Engineer: The site on this LXG domain-containing protein from Bacillus is a long helical surface where hydrophobic and aromatic side chains lie among charged ones. A binder has to cover the greasy parts while leaving polar groups a partner or access to water.

The target is: MNVDEMTTIYKYLQEILSTFENEIQASSHNIQQFKYYKDGKAKQVVSEYEKILNKTMEIRDHYARIMSLVAYTLNSMMETDEKLAQEIIEKIGV

The starting minibinder, 84 residues with two helices, is: MKELLKAIDQSEKAFRKLIAAEEPITEIAKKEIEKSSPHVRQLLSRLIEIQEEISESIKERLEQAEKLKEVIEEIIEEEEEEEE

Modelled complex:
């Protein structure tokens, strides 16, 4: 894989993280205004949706780790040090 | 309730953006993996594996959100009938 292809991957990862920060996290904050519902059915819907958003935000941490590894690999490719690249591959598995 | 429905709809659009952005990453990785050095192939293989797991999780969250929207629509219909 060349630097251009890795850079393209990095750009898509930036878009993913931006979506978490600007859209999904904002939705998670917006759901707070609905916690005042007293109706059991409506209250259950709000509670279940909050769980969905919280679980989705956990996925963001995985993408942030992937982005860090791609960035480090991109630096290694520019330095052409394959030994260091192998260590990065092992850290991705963690 | 209509405001909650709108909020859920906005988050679903975000989930679909995540899937759309993820697909090119997987395509590039799968296309380039056999052309890559052994170290880069290991990186790409793990990237593909992790992204497939995440993609399935996001699709599950989309499915759950759609079911909740159906419940909200039922609540809205009940409220409109009671008001009339």
């Amino acid at each position: 894989m060349n630097v251009d292809e890795m850079t393209t991957i990095y750009k898509y990862l930036q878009e993913i993280l931006s979506t978490f920060e600007n859209e999904i996290q904002a939705s998670s904050h917006n759901i707070q205004q609905f916690k005042y519902y007293k109706d059991g059915k409506a209250k259950q819907v709000v509670s279940e949706y909050e769980k969905i958003l919280n679980k989705t935000m956990e996925i963001r941490d995985h993408y942030a780790r992937i982005m860090s590894l791609v960035a480090y690999t991109l630096n290694s490719m520019m330095e052409t040090d394959e030994k260091l690249a192998q260590e990065i591959i092992e850290k991705i598995g963690v | 309730m209509k405001e909650l429905l709108k909020a859920i709809d906005q988050s679903e659009k975000a989930f679909r953006k995540l899937i759309a952005a993820e697909e090119p990453i997987t395509e590039i990785a799968k296309k380039e993996i056999e052309k890559s050095s052994p170290h880069v192939r290991q990186l790409l293989s793990r990237l593909i594996e992790i992204q497939e797991e995440i993609s399935e999780s996001i699709k599950e969250r989309l499915e759950q959100a759609e079911k909740l929207k159906e419940v909200i629509e039922e609540i809205i219909e009940e409220e409109e009938e009671e008001e009339e």

Analyst: The structures and binding effects discussed here may be plausible, but all are computed, not measured. Each trial is compared with the baseline, meaning the best design up to that point.

Engineer: What does the replacement A21M do in the binder's first helix?

Analyst: Predicted affinity is about the same, so the baseline stands. Alanine already rests against target I16, and methionine extends that contact to target E15. Meanwhile binder L18 loses its packing with target I24, which may offset the extra reach.

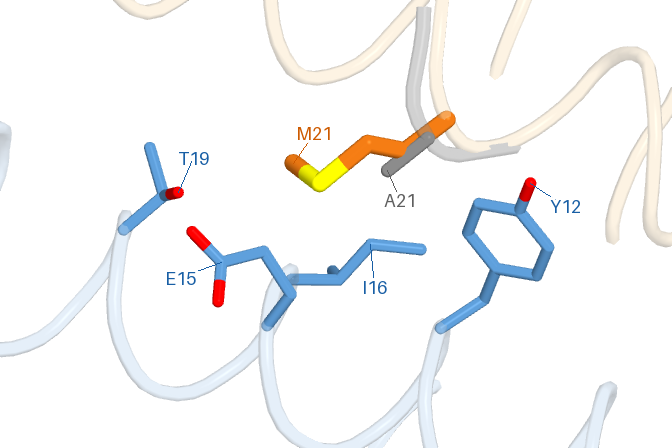
A21M near target Y12, E15, I16 and T19, with the old side chain gray, the new one orange and target residues blue. Dashes in these pictures mark polar contacts in a single prediction; a bond that most other predictions lack is treated as absent in the text.

Engineer: And E22Y with E32W, in the same helix?

Analyst: The modelled interaction is essentially unchanged, and neither is kept. Binder E22 hydrogen bonds to target Y63, whereas tyrosine only grazes it and I16. Tryptophan at 32 preserves contact with target M1 and E5 and removes a negative charge near E5. A lost bond and relieved repulsion might cancel.

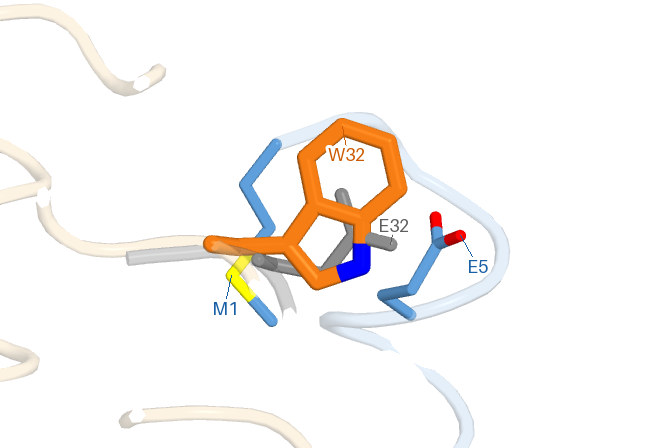
E32W beside target M1 and E5.

Engineer: How does S57E fare in the second helix?

Analyst: Predicted affinity increases, and S57E enters the baseline. The local contacts don't explain why, since serine and glutamate both merely brush target I59. The gains appear far away, where binder L4 meets target Y49, and binder A7 adds packing with target F34 and a backbone hydrogen bond to Y49.

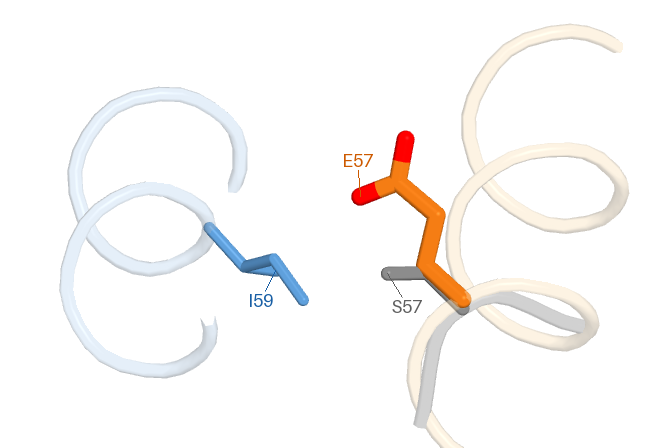
S57E next to target I59.

Engineer: Suppose E22Y is paired with R46N, one on each helix.

Analyst: That comes out level in silico, so the baseline stays. In this baseline binder E22 hardly reaches target Y63, and tyrosine makes fuller contact with it. Asparagine at 46 removes a positive charge near target R65 but finds no stable partner.

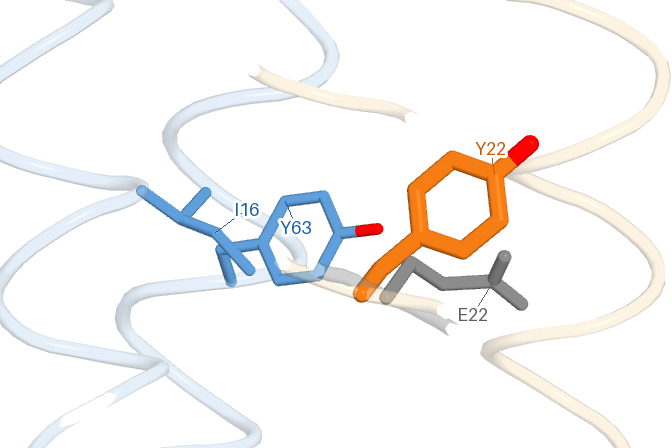
E22Y with target I16 and Y63.

Engineer: What about I28L and I50W?

Analyst: Predicted affinity holds steady, and both are dropped. Leucine at 28 keeps target T8 and I9 but lets go of E5. Tryptophan at 50 adds target R65 to the existing I66 contact. An aromatic ring can suit arginine, but distant contacts with target F34 and Y49 disappear, perhaps cancelling any benefit.

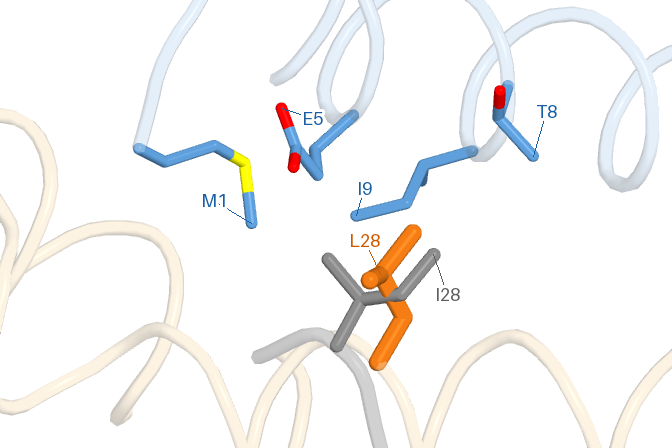
I28L among target M1, E5, T8 and I9.

Engineer: What happens with E32M alone?

Analyst: The modelled interaction gets weaker, so glutamate stays. Methionine removes the like charge near target E5, but shifts from target M1 toward M6. Binder S36 also loses its hydrogen bond to the backbone of target M1. Holding that end of the target may matter more than easing repulsion, which fits tryptophan retaining M1 in the earlier neutral pair.

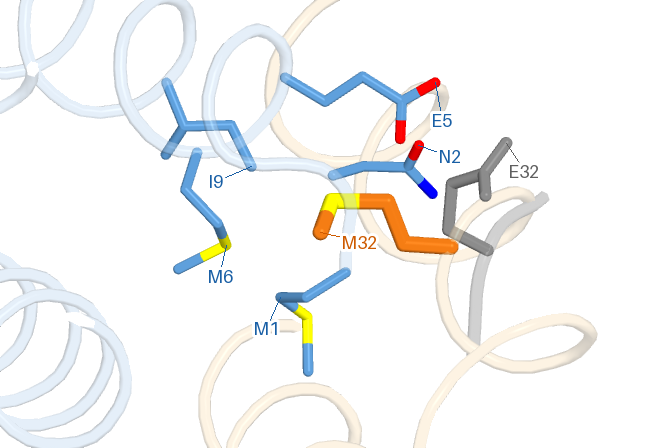
E32M with target M1, N2, E5, M6 and I9.

Engineer: How about K17A together with R61Q?

Analyst: The pair underperforms in silico and is discarded. Alanine at 17 gives up lysine's packing and salt bridge with target E23. Glutamine at 61 avoids arginine's like charge beside target K55, but no longer reaches I52. Either loss could contribute, and this trial cannot separate them.

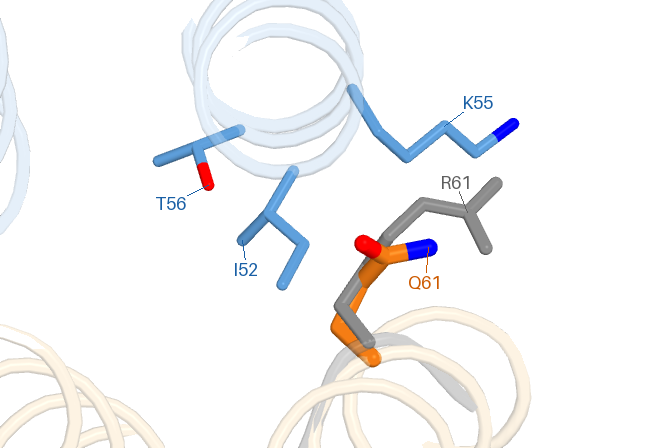
R61Q near target I52, K55 and T56.

Engineer: What comes of A21L with I54Y?

Analyst: Predicted affinity is higher, and both join the baseline. Where alanine met only target I16, leucine also covers Y12 and E15. Tyrosine at 54 keeps target I59 and trades Y63 for packing and a hydrogen bond with H62. A ring with a polar tip plausibly suits that mixed patch, though neither replacement can take the credit alone.

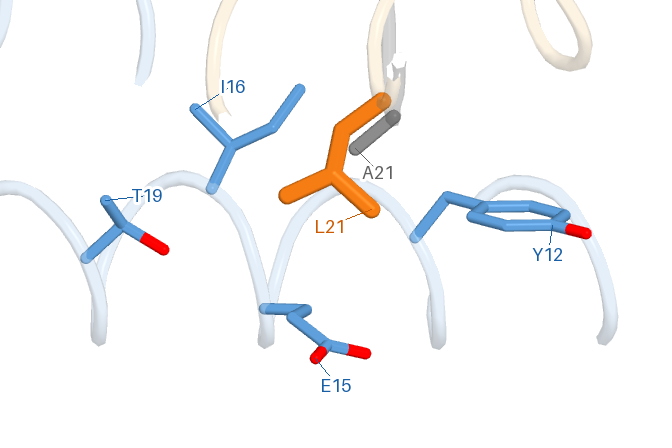
A21L beside target Y12, E15, I16 and T19.

Engineer: What does the charge reversal K17E do?

Analyst: There is little change in predicted affinity, and lysine remains. Its salt bridges with target E15 and E23 give way to a negative charge near E23, so the contacts alone would suggest a penalty. Perhaps these bridges are worth little in competition with water. That also cautions against blaming K17A alone for the earlier decline.

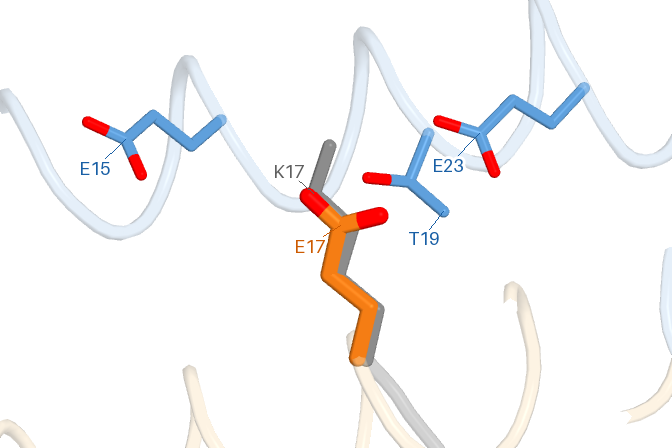
K17E with target E15, T19 and E23.

Engineer: And F15L, midway along the first helix?

Analyst: It matches the baseline in silico and is not adopted. Phenylalanine lies against target I24, I52 and T56, while leucine keeps I24 and T56. A smaller hydrophobic side chain appears sufficient here, even without reaching I52.

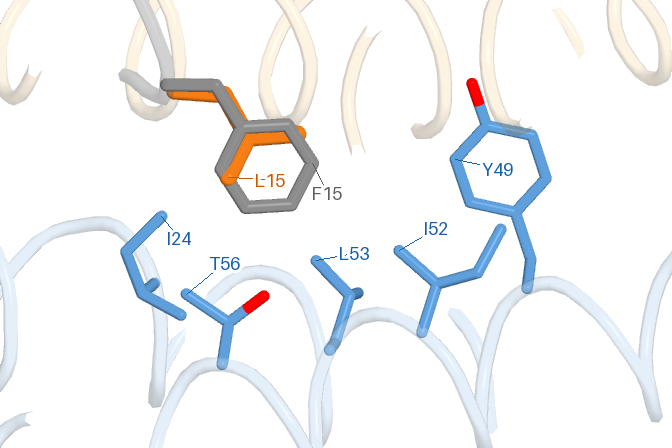
F15L among target I24, Y49, I52, L53 and T56.

Engineer: What about L47D and R61M in the second helix?

Analyst: Predicted affinity decreases, and neither is carried forward. Binder L47 sits against target I9 and I66, whereas aspartate makes no lasting contact. A carboxylate is costly to strip of water beside such nonpolar groups. Methionine at 61 adds target T56 and I59 to I52 and K55, so position 47 is the likelier cause, though it is not isolated.

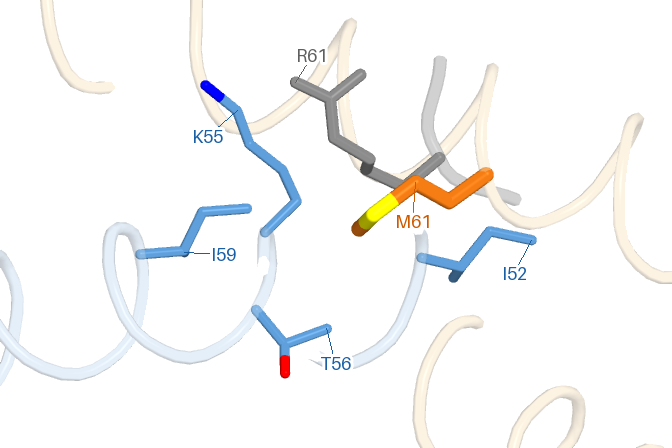
R61M near target I52, K55, T56 and I59.

Engineer: How do L43H and L68K fare, far apart on that helix?

Analyst: The modelled interaction is about as strong as before, so both leucines stay. Histidine at 43 exchanges target M6, I66, L69, V70 and T73 for Y72. Lysine at 68 leaves target V45 and Y49, reaches I52 and forms a salt bridge with E48. The bridge may compensate, but the contacts don't readily explain why so much lost packing is tolerated.

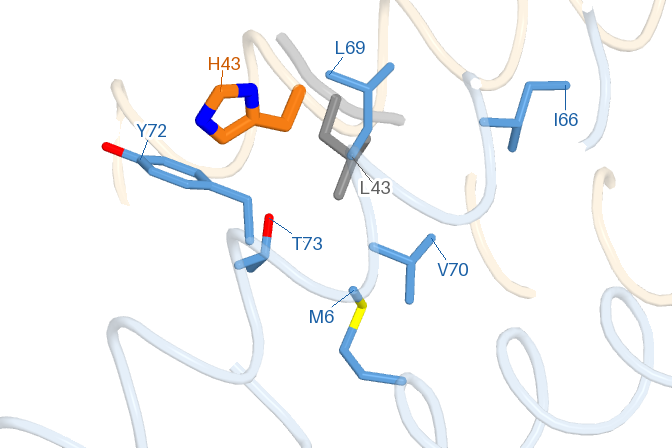
L43H with target M6, I66, L69, V70, Y72 and T73.

Engineer: Near the binder's amino terminus, what do L4M and I8E do?

Analyst: Predicted affinity barely moves, leaving the baseline as it is. Methionine retains leucine's contacts with target F34 and V46 and adds I31 and Y49. Glutamate at 8 lies against target Y49, as isoleucine did, and gains a backbone hydrogen bond to it. More contacts need not mean a better prediction.

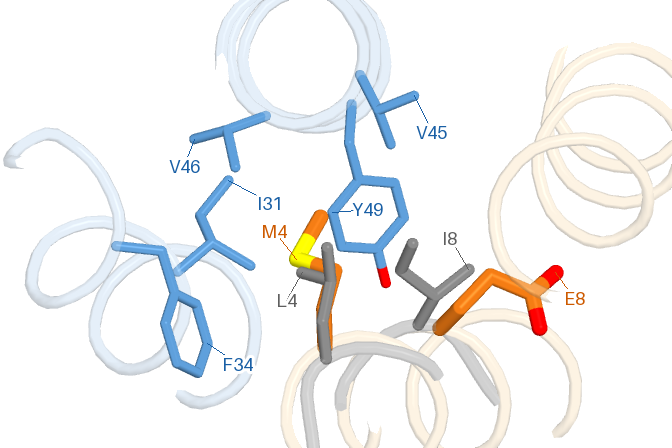
L4M and I8E near target I31, F34, V45, V46 and Y49.

Engineer: And A65I with I75L, late in the second helix?

Analyst: This design outperforms the baseline in silico and replaces it. Position 65 switches from target Y49 to I52, where a branched hydrophobic side chain may fit more snugly than alanine could. Position 75 touches target K41 with either isomer. The visible change is greater at 65, but the gain belongs to the pair.

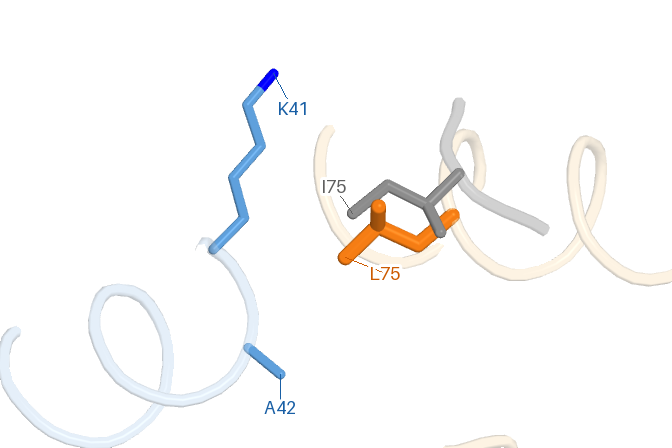
I75L beside target K41 and A42.

Engineer: What follows from L4S and L44Y?

Analyst: Predicted affinity is lower, and both are set aside. Serine at 4 still meets target F34 but loses V46, and nearby binder E3 and A7 lose contact with F34. Tyrosine at 44 moves from target M1 to M6 and I9. A small polar residue probably covers the F34 patch poorly, although leaving target M1 could matter too.

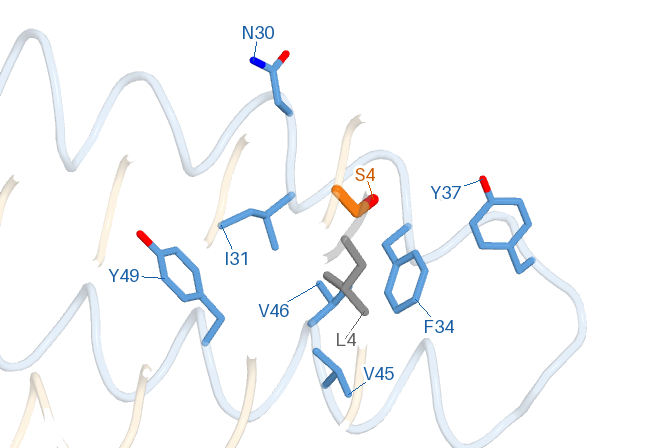
L4S among target N30, I31, F34, Y37, V45, V46 and Y49.

Engineer: What about L47A by itself?

Analyst: It underperforms in silico, so leucine is retained. Leucine presses against target I66, which alanine scarcely reaches, and binder L43 also loses target M6 and V70. Together with the aspartate trial, this suggests that position 47 needs hydrophobic bulk, since simply being uncharged is not enough.

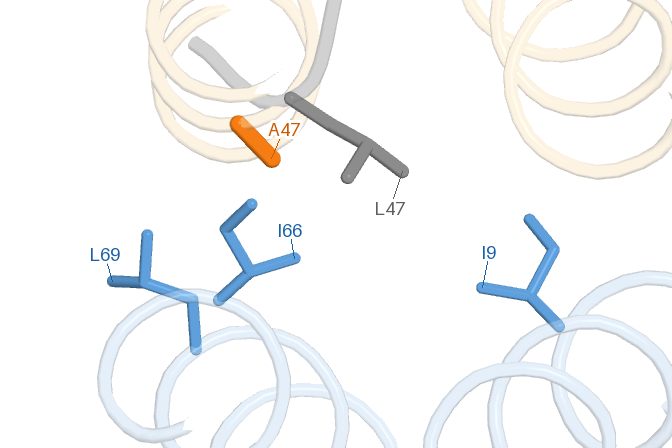
L47A with target I9, I66 and L69.

Engineer: How does A7M do in the first helix?

Analyst: The result is a tie in silico, and alanine stays. Methionine keeps the contact with target F34 and the backbone hydrogen bond to Y49, and adds packing with N30, I31 and Y49. However, the binder's own M1 loses its backbone hydrogen bond to target Y37, possibly balancing the gain.

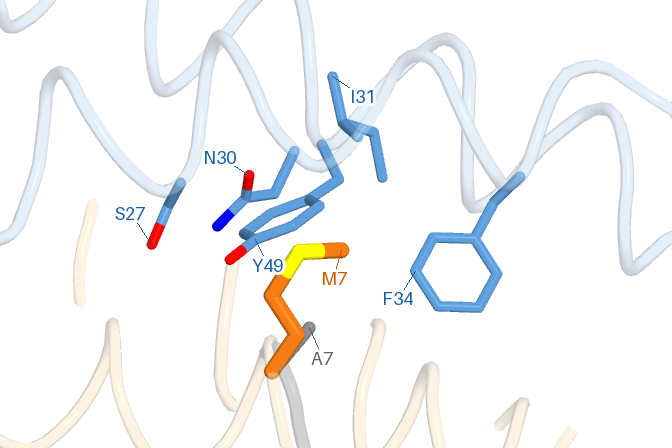
A7M near target S27, N30, I31, F34 and Y49.

Engineer: And S36E, in the loop between the helices?

Analyst: The modelled interaction gets weaker, so serine is kept. It hydrogen bonds to the backbone of target M1, while glutamate only rests against that residue and brings a negative charge near target E5. Both the missing bond and the repulsion are plausible costs. The same bond also vanishes with E32M and with the L47D and R61M pair.

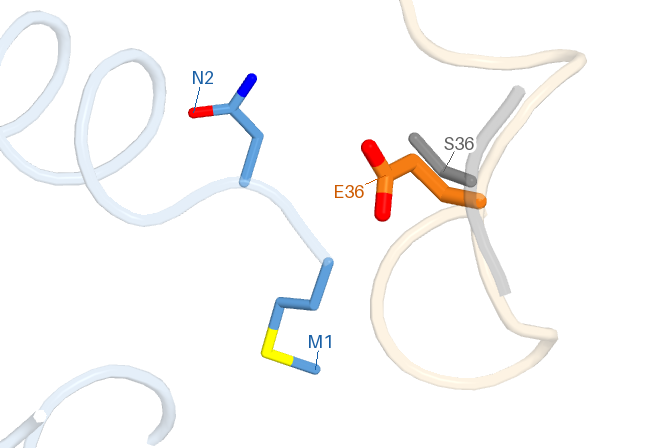
S36E beside target M1 and N2.

Engineer: What do R61Y and L75A do together?

Analyst: Predicted affinity is roughly unchanged, and the baseline holds. Tyrosine at 61 keeps target I52 and K55 and removes the like charge, but loses T56. Alanine at 75 only skims target K41, where leucine made firm contact. Relieved repulsion might balance reduced packing, or both effects may be small.

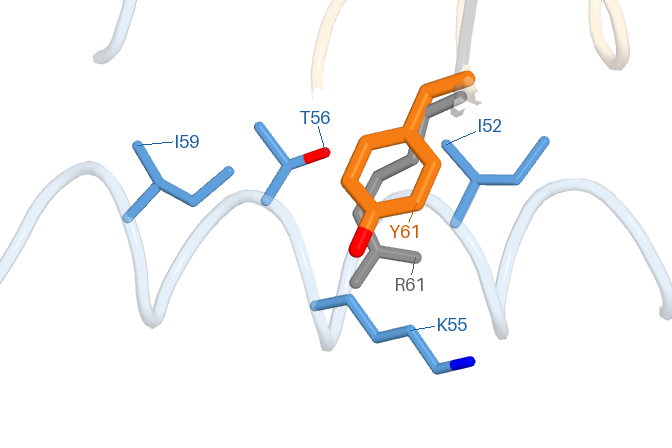
R61Y with target I52, K55, T56 and I59.

Engineer: Which design is best overall?

Analyst: The one carrying A21L, I54Y, S57E, A65I and I75L, whose predicted affinity is far higher than the starting design's. Its interface is modelled with confidence.

Its sequence is: MKELLKAIDQSEKAFRKLIALEEPITEIAKKEIEKSSPHVRQLLSRLIEIQEEYSEEIKERLEQIEKLKEVIEELIEEEEEEEE

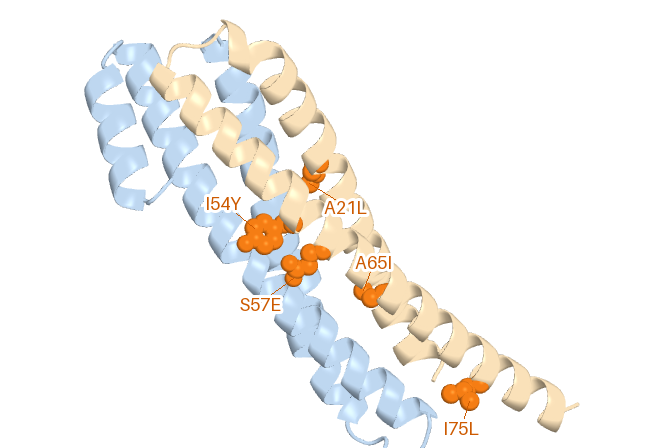
The whole final complex, with the target pale blue, the binder pale orange and side chains that differ from the start as orange spheres.

Engineer: So what does this target want from a binder?

Analyst: The predictions favor hydrophobic coverage along both helices. Binder L4 covers target F34 and V46, binder F15 and L18 gather around target I24, and binder L47 meets target I66. The case for bulk is clearest at 47, while leucine serves as well as phenylalanine at 15. Leucine at 21 with tyrosine at 54 is favored as a pair, facing target I16 and H62 respectively, as is isoleucine at 65 with leucine at 75, facing target I52 and K41.

Among polar residues, the predictions favor serine at 36 for its bond to the backbone of target M1, and glutamate at 57 for reasons the contacts leave unclear. They argue against shrinking 47, placing glutamate at 36 or using methionine at 32. Paired trials also cast doubt on a charge at 47, on L4S with L44Y, and on K17A with R61Q. Larger side chains and fewer like charges do not reliably raise predicted affinity, so each replacement is best judged by what it displaces as well as what it adds.